The surface this nanobody covers is made of strands and loops: the target's first few residues, a nearby leucine and a stretch from the middle of its chain. The target is a gamma-butyrobetaine hydroxylase-like N-terminal domain-containing protein from the Bacteroidota/Chlorobiota group.

Target sequence: MEPIEITKIDGDKLKITWLDGFVSVISLKDLRDNCPCASCQGEQVGFKKFEPLKLDVIKPGTYEIDSIEPVGNYAIQIIWKDGHDTGIYSFEYLRQVMEKFGTKI

Starting nanobody: QVQLVESGGGLVQAGGSLRLSCAASGFTVSTDSMAWFRRAPGKEREFVAYIHGYGDRTEYTDSVKGRFTISRDHAKNTVSLQMNSLRPEDTAVYYCAKRSWGRLFLFLYWGQGTRVTVSA

Predicted complex (target, then binder):
Amino acid sequence: MEPIEITKIDGDKLKITWLDGFVSVISLKDLRDNCPCASCQGEQVGFKKFEPLKLDVIKPGTYEIDSIEPVGNYAIQIIWKDGHDTGIYSFEYLRQVMEKFGTKI
Amino acid sequence: QVQLVESGGGLVQAGGSLRLSCAASGFTVSTDSMAWFRRAPGKEREFVAYIHGYGDRTEYTDSVKGRFTISRDHAKNTVSLQMNSLRPEDTAVYYCAKRSWGRLFLFLYWGQGTRVTVSA
């Protein structure tokens, strides 16, 4: 199942329309918080589990999209304005995120 | 500039066949995902058929499975929709569409449409 339309709305949300007619809107914060890359998922290193660093200050651009690029026929890469570009959202994973954290419309 | 021009529409009796063609210019159909959508009078556009940008993988809405076939011709730079066993509910304007990446992320680029009328 594939997205056929991806647009930004209200300045802070992403609306995704899918080939099967499913439409959902997600906040950019929720989209970023569910980035699938290893560093965002808090990967365990060695025998010690590292807690994600919690900062009171968010880097500028963390929740702002610079661009979205296709990766083959199966994924998108989201490039954020804070320089984060390691998130490859497969269409399967993106659909799960939109169903779980998005608002259906 | 990207252009999509549909042709092959017309009037046909139920049970008949039509073949729609979409001539593409400004890009090659071999690497882009292409689709057919339709709009019946008084209704929203609905998905009909999809062909993926690489290989021959296709998808169809349930109501046309087994009756419609989407295909592409790399040499002619066209996408076609073979429509068999037509029914009155297939009456619509049929649009060829290209999935496009751009400034507003992902959108469909639409052709102007070709009318198909299926009489009982």
């Amino acid at each position: 199942m594939e997205p056929i339309e991806i647009t930004k709305i209200d300045g802070d949300k992403l609306k995704i329309t899918w080939l099967d007619g499913f439409v959902s809107v997600i906040s950019l914060k929720d989209l970023r918080d569910n980035c699938p890359c290893a560093s965002c998922q808090g990967e365990q290193v060695g025998f010690k589990k590292f807690e994600p660093l919690k900062l009171d200050v968010i880097k500028p651009g963390t929740y702002e999209i610079d661009s979205i690029e296709p990766v083959g026929n199966y994924a998108i890469q989201i490039i954020w304005k804070d320089g984060h570009d390691t998130g490859i959202y497969s269409f399967e994973y993106l659909r799960q995120v939109m169903e779980k954290f998005g608002t259906k419309i | 500039q990207v252009q999509l021009v549909e042709s092959g529409g017309g009037l046909v009796q139920a049970g008949g066949s039509l073949r729609l063609s979409c001539a593409a210019s400004g890009f090659t159909v071999s690497t882009d995902s292409m689709a057919w959508f339709r709009r019946a009078p008084g209704k929203e556009r609905e998905f009909v058929a999809y062909i993926h940008g690489y290989g021959d993988r296709t998808e169809y809405t349930d109501s046309v499975k087994g009756r419609f076939t989407i295909s592409r011709d790399h040499a002619k730079n066209t996408v076609s929709l073979q429509m068999n066993s037509l029914r009155p509910e297939d009456t619509a304007v049929y649009y060829c569409a290209k999935r496009s990446w751009g400034r507003l992320f992902l959108f469909l680029y639409w052709g102007q449409g070709t009318r198909v009328t299926v009489s009982a």

Nothing here comes from measurement; every structure and effect is predicted. Numbering runs sequentially along each chain, without an antibody scheme.

At the start, the binder's Y50, H52 and R57, in the binding loop CDR2, gather around target E2 together with R99 of CDR3. Also in CDR3, W101, F105, L106 and L108 lie against largely hydrophobic target residues, while framework F37 and F47 meet target I4 and L19, respectively.

Q: Would D32N strengthen how the binder grips the target?

A: No, the predicted grip is far weaker. In CDR1, D32 has no lasting target contact, yet its neutral replacement leaves the binder without a reliable placement. The contacts do not explain this.

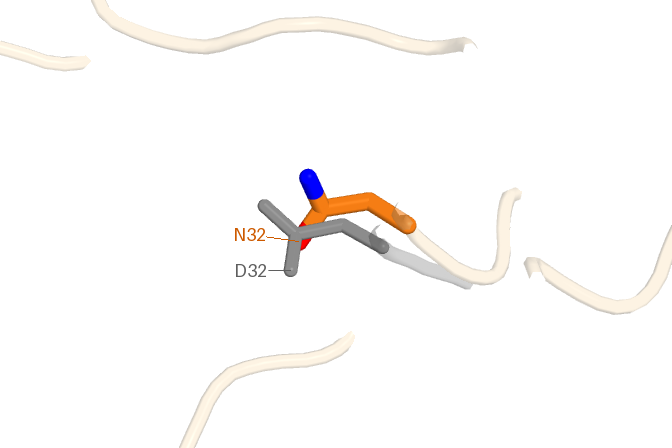
D32N, with no target residue near enough to draw; close-ups show old side chains in gray, new ones in orange and target residues in blue. Throughout, dashed lines are the polar contacts of just the one model drawn; the description keeps to bonds found in a majority of the models.

Q: I'm worried G55T might wreck binding. Should I be?

A: Yes, binding is predicted to worsen greatly. G55 in CDR2 makes no steady contact with the target, and with threonine the modelled complex is too uncertain to show why.

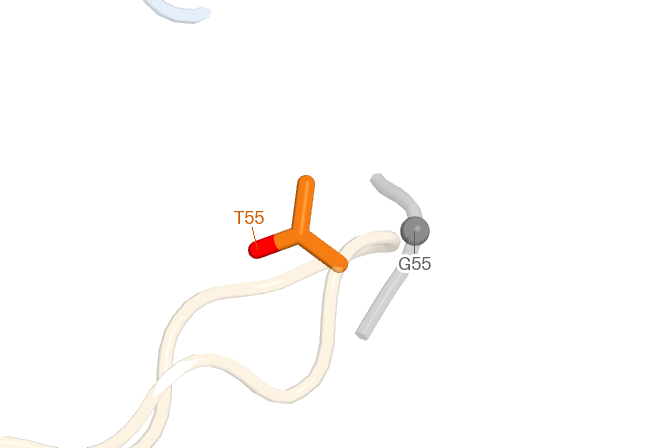
G55T, with no target residue close enough to draw.

Q: Quick question: does R99N make the binder bind better?

A: No, it is expected to bind far worse. Binder R99 forms a salt bridge with target E2 and a hydrogen bond to the backbone of target P3. Short, uncharged asparagine probably cannot replace these, and no dependable pose emerges.

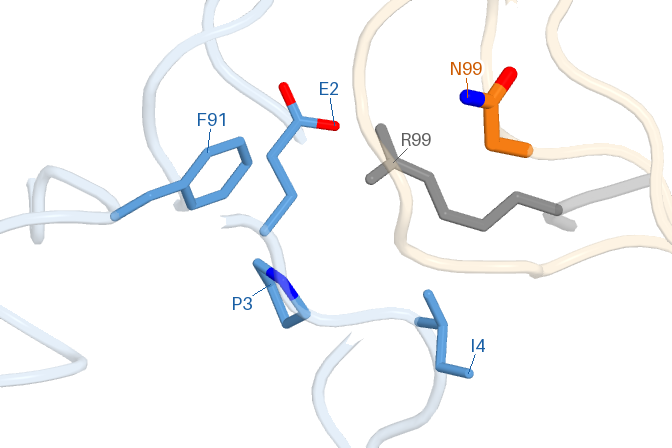
R99N beside target E2, P3, I4 and F91.

Q: What's the verdict on L104G?

A: Unfavourable, with much weaker computed binding. L104 in CDR3 only grazes target I6 and T7, but the variant cannot be placed with confidence. Glycine may leave the loop too flexible.

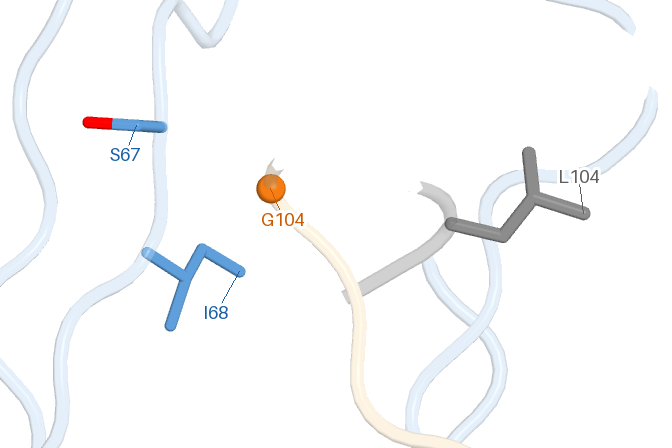
L104G laid onto the earlier design's pose, with target S67 and I68.

Q: Would F107N strengthen the grip?

A: No, it weakens the modelled grip. F107 in CDR3 brushes target I4 and E5, and with asparagine the binder's position is uncertain. Such light contacts explain little. The starting sequence remains the best design so far.

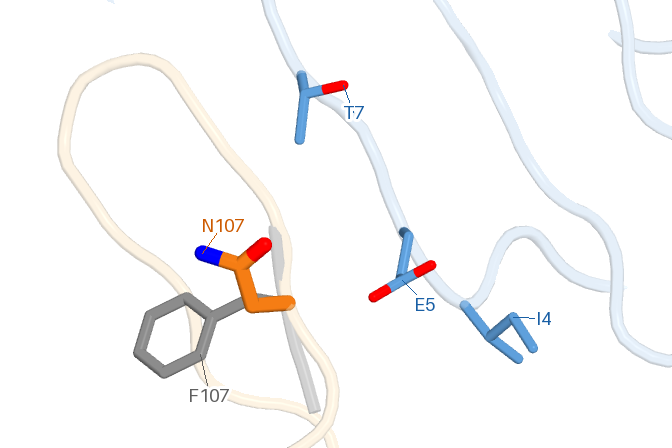
F107N near target I4, E5 and T7.

Q: I'm worried H52Y+F105Y might wreck binding. Should I be?

A: No, the pair is predicted to enhance it. In CDR2, H52 hydrogen-bonds to and rests against target E2; Y52 gives up that bond but packs against both target E2 and L19. In CDR3, Y105 keeps phenylalanine's contacts with target I6, T7, K8, L14, I65 and I68.

Elsewhere, target E2 loses its salt bridge with binder R57 but gains a hydrogen bond from binder S33 and packing from R99, while binder Y50 reaches target I4. The larger ring at 52 may suit the hydrophobic surface beside the glutamate, though neither change is tested alone. Both carry forward.

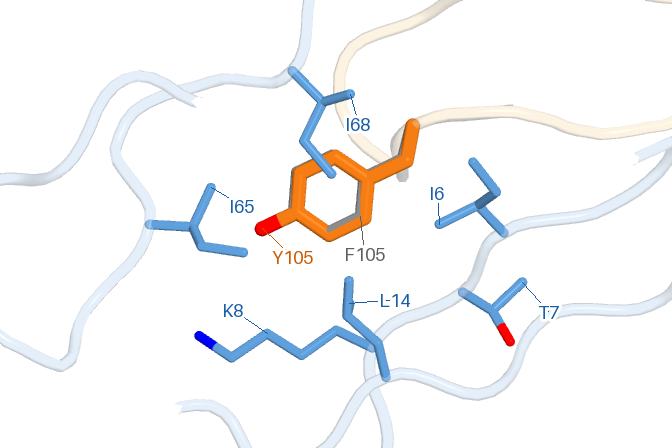
F105Y among target I6, T7, K8, L14, I65 and I68.

Q: Quick question: does G55T make this new design bind better?

A: Yes, predicted binding goes up, and T55 is kept. Neither glycine nor threonine holds a target contact here, so the contacts offer no reason. The same change does badly in the starting design: an outcome can depend on the surrounding sequence.

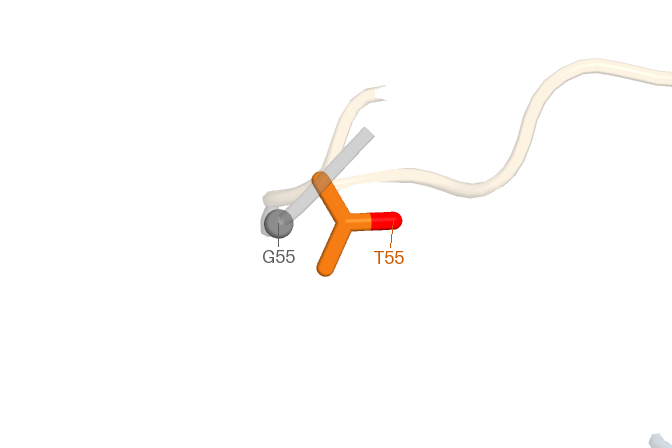
G55T, again with no target residue in drawing range.

Q: What's the verdict on F107K?

A: Favourable: computed binding improves. Like phenylalanine, lysine only skims target I4 and E5, and it also skims T7. Meanwhile, binder R103 gains a salt bridge with target D66, a hydrogen bond to that residue's backbone and packing against target S67. Binder Y50 loses its packing with target I4, as does binder Y105 with target I6 and T7.

The benefit may therefore be indirect, through a resettling of CDR3. The best design so far now carries H52Y+G55T+F105Y+F107K.

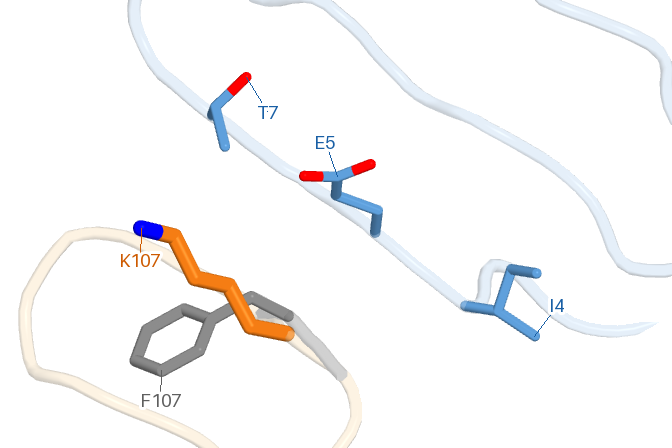
F107K near target I4, E5 and T7.

Q: Would L104Y strengthen the grip?

A: No, the predicted grip weakens sharply. In this design, binder L104 rests on target I65, whereas tyrosine lies against target D66. Trading a hydrophobic partner for a charged one is a plausible cost.

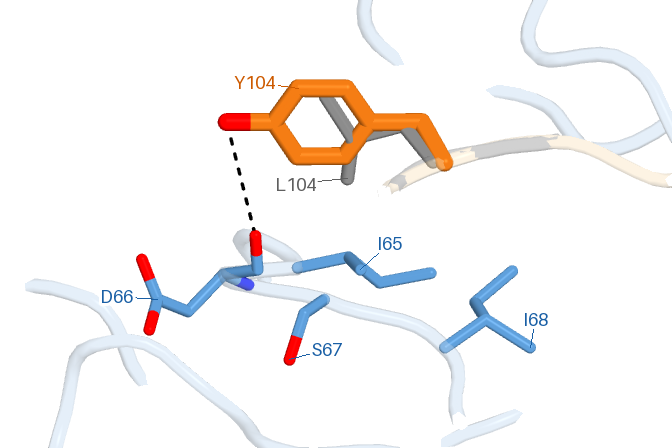
L104Y beside target I65, D66, S67 and I68.

Q: I'm worried Y50I might wreck binding. Should I be?

A: Yes, binding is predicted to be far worse. Binder Y50 hydrogen-bonds to target E2 and packs against E2 and L19. Isoleucine, lacking the ring and hydroxyl, keeps only L19. Binder S33 also loses its bond to target E2, and new packing between framework F37 and target I4 apparently cannot compensate.

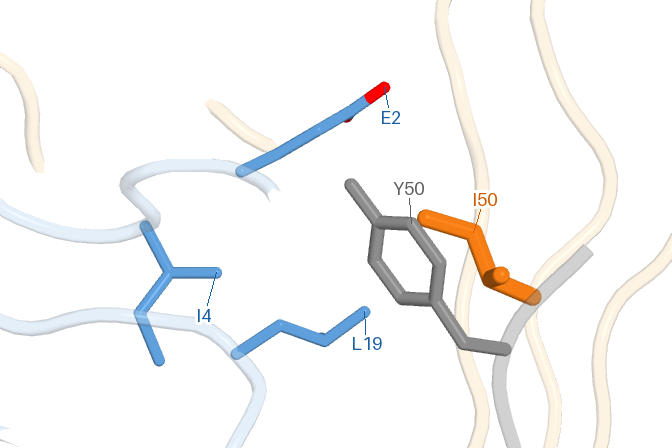
Y50I with target E2, I4 and L19.

Q: Quick question: does K107W improve binding?

A: No, expected binding falls steeply. Binder K107 lightly touches target I4, E5 and T7; the tryptophan variant has no trustworthy placement. Lysine outperforms phenylalanine, asparagine and tryptophan, suggesting that a flexible, positive side chain suits this position.

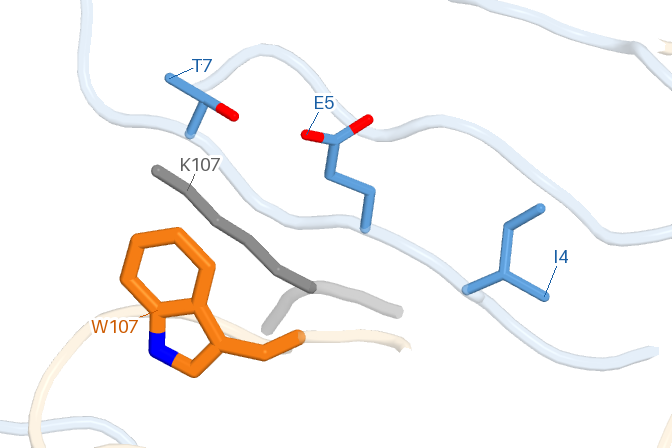
K107W near target I4, E5 and T7.

Q: What's the verdict on R99Y?

A: Unfavourable, with far weaker predicted binding and an unsettled pose. Tyrosine cannot reproduce arginine's salt bridge with target E2 and may miss the backbone of target P3. Both a small and a large neutral replacement fare badly, which points to a need for the charge.

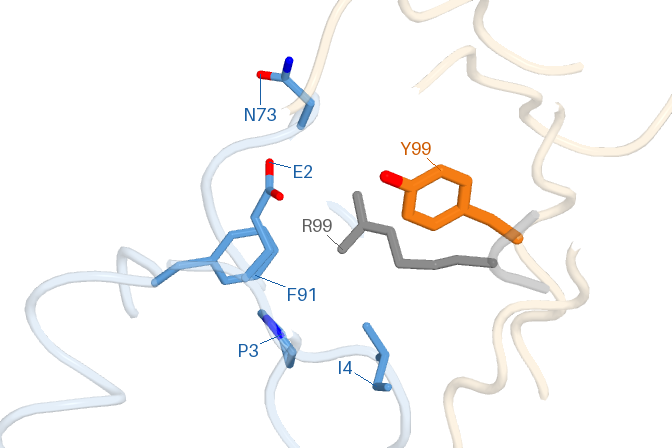
R99Y with target E2, P3, I4, N73 and F91.

Q: Would Y105I strengthen the grip?

A: No, the modelled grip is much weaker, and the binder's position becomes unclear. By this step, binder Y105 only grazes target I6, so direct contacts do not account for the loss. An aromatic ring may support CDR3's shape better than branched isoleucine.

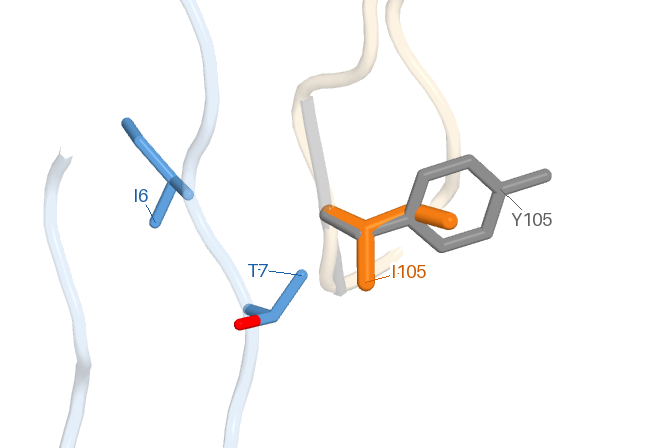
Y105I beside target I6 and T7.

Q: I'm worried R57E might wreck binding. Should I be?

A: No, it seems to leave predicted binding alone. Binder R57, having lost its salt bridge earlier, merely brushes target M1, and glutamate makes no lasting contact. That probably explains why reversing the charge is tolerated. The change is not kept.

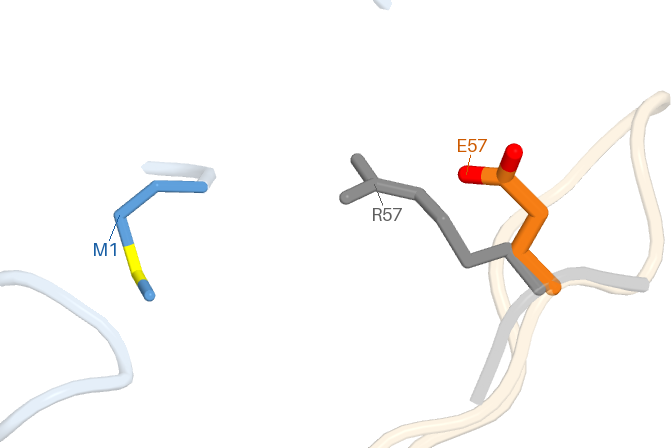
R57E near target M1.

Q: Quick question: does R57T+R103H make the binder bind better?

A: No, it is computed to bind worse. Binder T57 loses arginine's light touch on target M1. In CDR3, H103 retains the hydrogen bonds to the backbones of target D66 and I68 and the packing against S67, which binder L104 now also meets. However, the salt bridge and packing with target D66 disappear. That is a likely cause, although this step does not separate the changes.

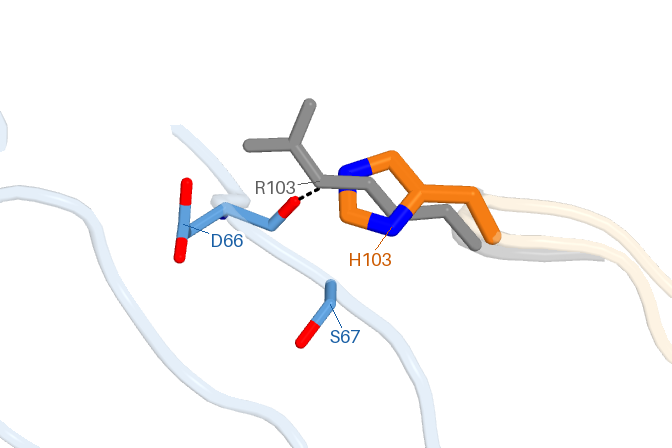
R103H beside target D66 and S67.

Q: What's the verdict on S33D+G53S?

A: Unfavourable, with much weaker predicted binding. S33 in CDR1 hydrogen-bonds to target E2, and G53 in CDR2 just reaches target N73. Aspartate could repel the glutamate, or serine could distort CDR2; with paired changes and no reliable structure, the cause stays open.

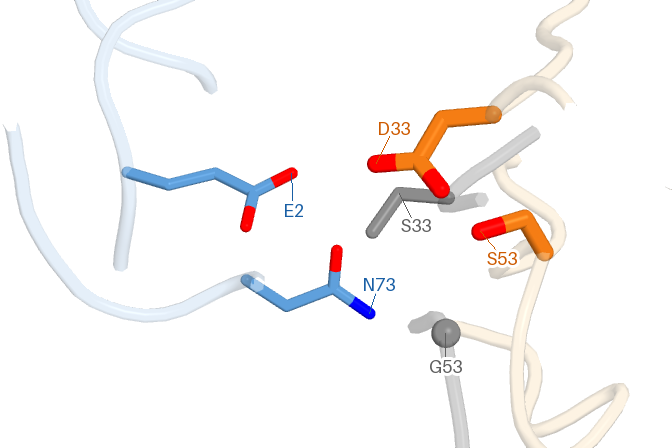
S33D+G53S with target E2 and N73.

Q: Would L104I strengthen the grip?

A: No, the expected grip is far weaker. Binder L104 packs against target I65, while isoleucine only skims target K8, I65, D66, S67 and I68. Taken with the glycine and tyrosine results, this suggests that leucine's shape matters as well as its hydrophobicity.

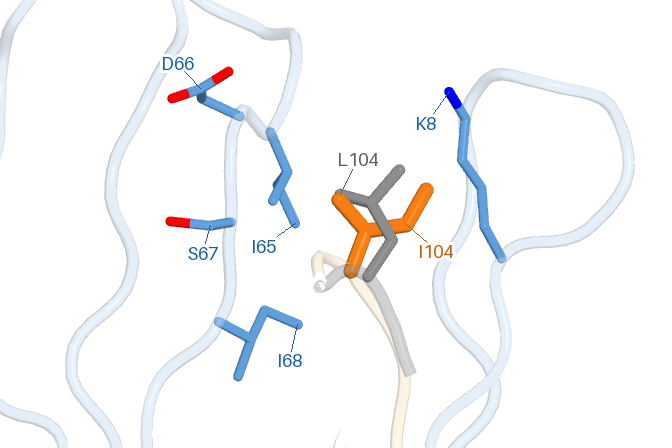
L104I with target K8, I65, D66, S67 and I68.

Q: I'm worried S33D+G102P might wreck binding. Should I be?

A: Yes, binding is predicted to worsen greatly, and no convincing complex emerges. Binder S33, a hydrogen-bond partner of target E2, again becomes acidic. G102 lightly touches target I68, and proline there would restrict CDR3's backbone. Either change, or both, could be responsible.

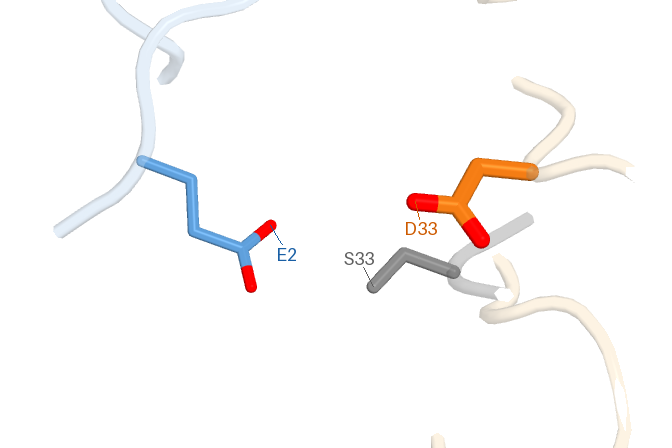
S33D beside target E2.

Q: Quick question: does L108W improve binding?

A: No, computed binding drops sharply. L108 in CDR3 sits against target I4, an aliphatic pairing that may leave too little room for tryptophan, though the variant's placement is too doubtful to confirm this.

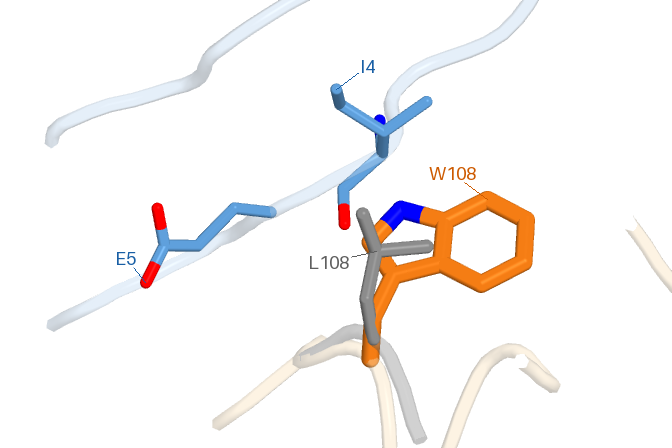
L108W near target I4 and E5.

The best design overall carries H52Y+G55T+F105Y+F107K. It is predicted to bind far better than the start, with moderate confidence in its modelled interface.

Final sequence: QVQLVESGGGLVQAGGSLRLSCAASGFTVSTDSMAWFRRAPGKEREFVAYIYGYTDRTEYTDSVKGRFTISRDHAKNTVSLQMNSLRPEDTAVYYCAKRSWGRLYLKLYWGQGTRVTVSA

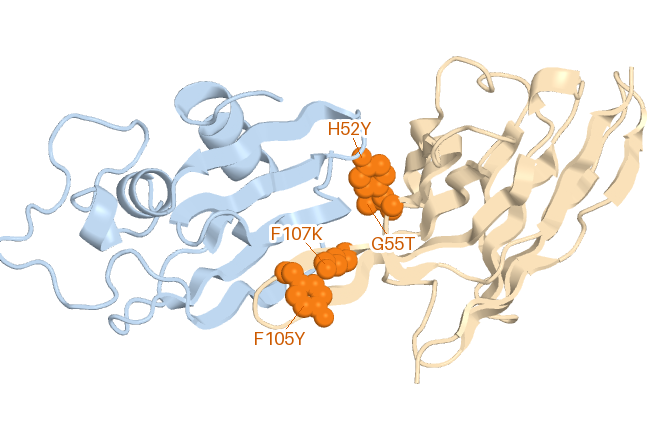
The whole final complex, with the target pale blue, the binder pale orange and side chains that differ from the start as orange spheres.

The predictions favour a binder that surrounds target E2 with hydrogen-bond donors and positive charge: serine at 33, tyrosine at 50 and arginine at 99. Binder Y52 packs alongside and, in the final model, bonds to the backbone of target M1. Another arginine, binder R103, pairs with target D66 and bonds to the target backbone.

Between these polar anchors, the predictions favour closely fitted leucines: binder L104 on target I65, and binder L108 on target I4. Binder L106 runs along target P3 to I6, W101 covers target I6, P70 and I76, F47 meets target L19 and Y54 meets target N73, though no step varies these. Binder T55, Y105 and K107 are preferred despite little or no direct contact, with threonine helping only once H52Y+F105Y is present.

The predictions argue against removing the arginines that face the target's acids, swapping L104 or L108 for other shapes and, less certainly, placing an acid beside target E2. They also warn against assuming that a residue with little contact is free to change: binder position 57 tolerates glutamate, but positions 32, 105 and 107 are sensitive.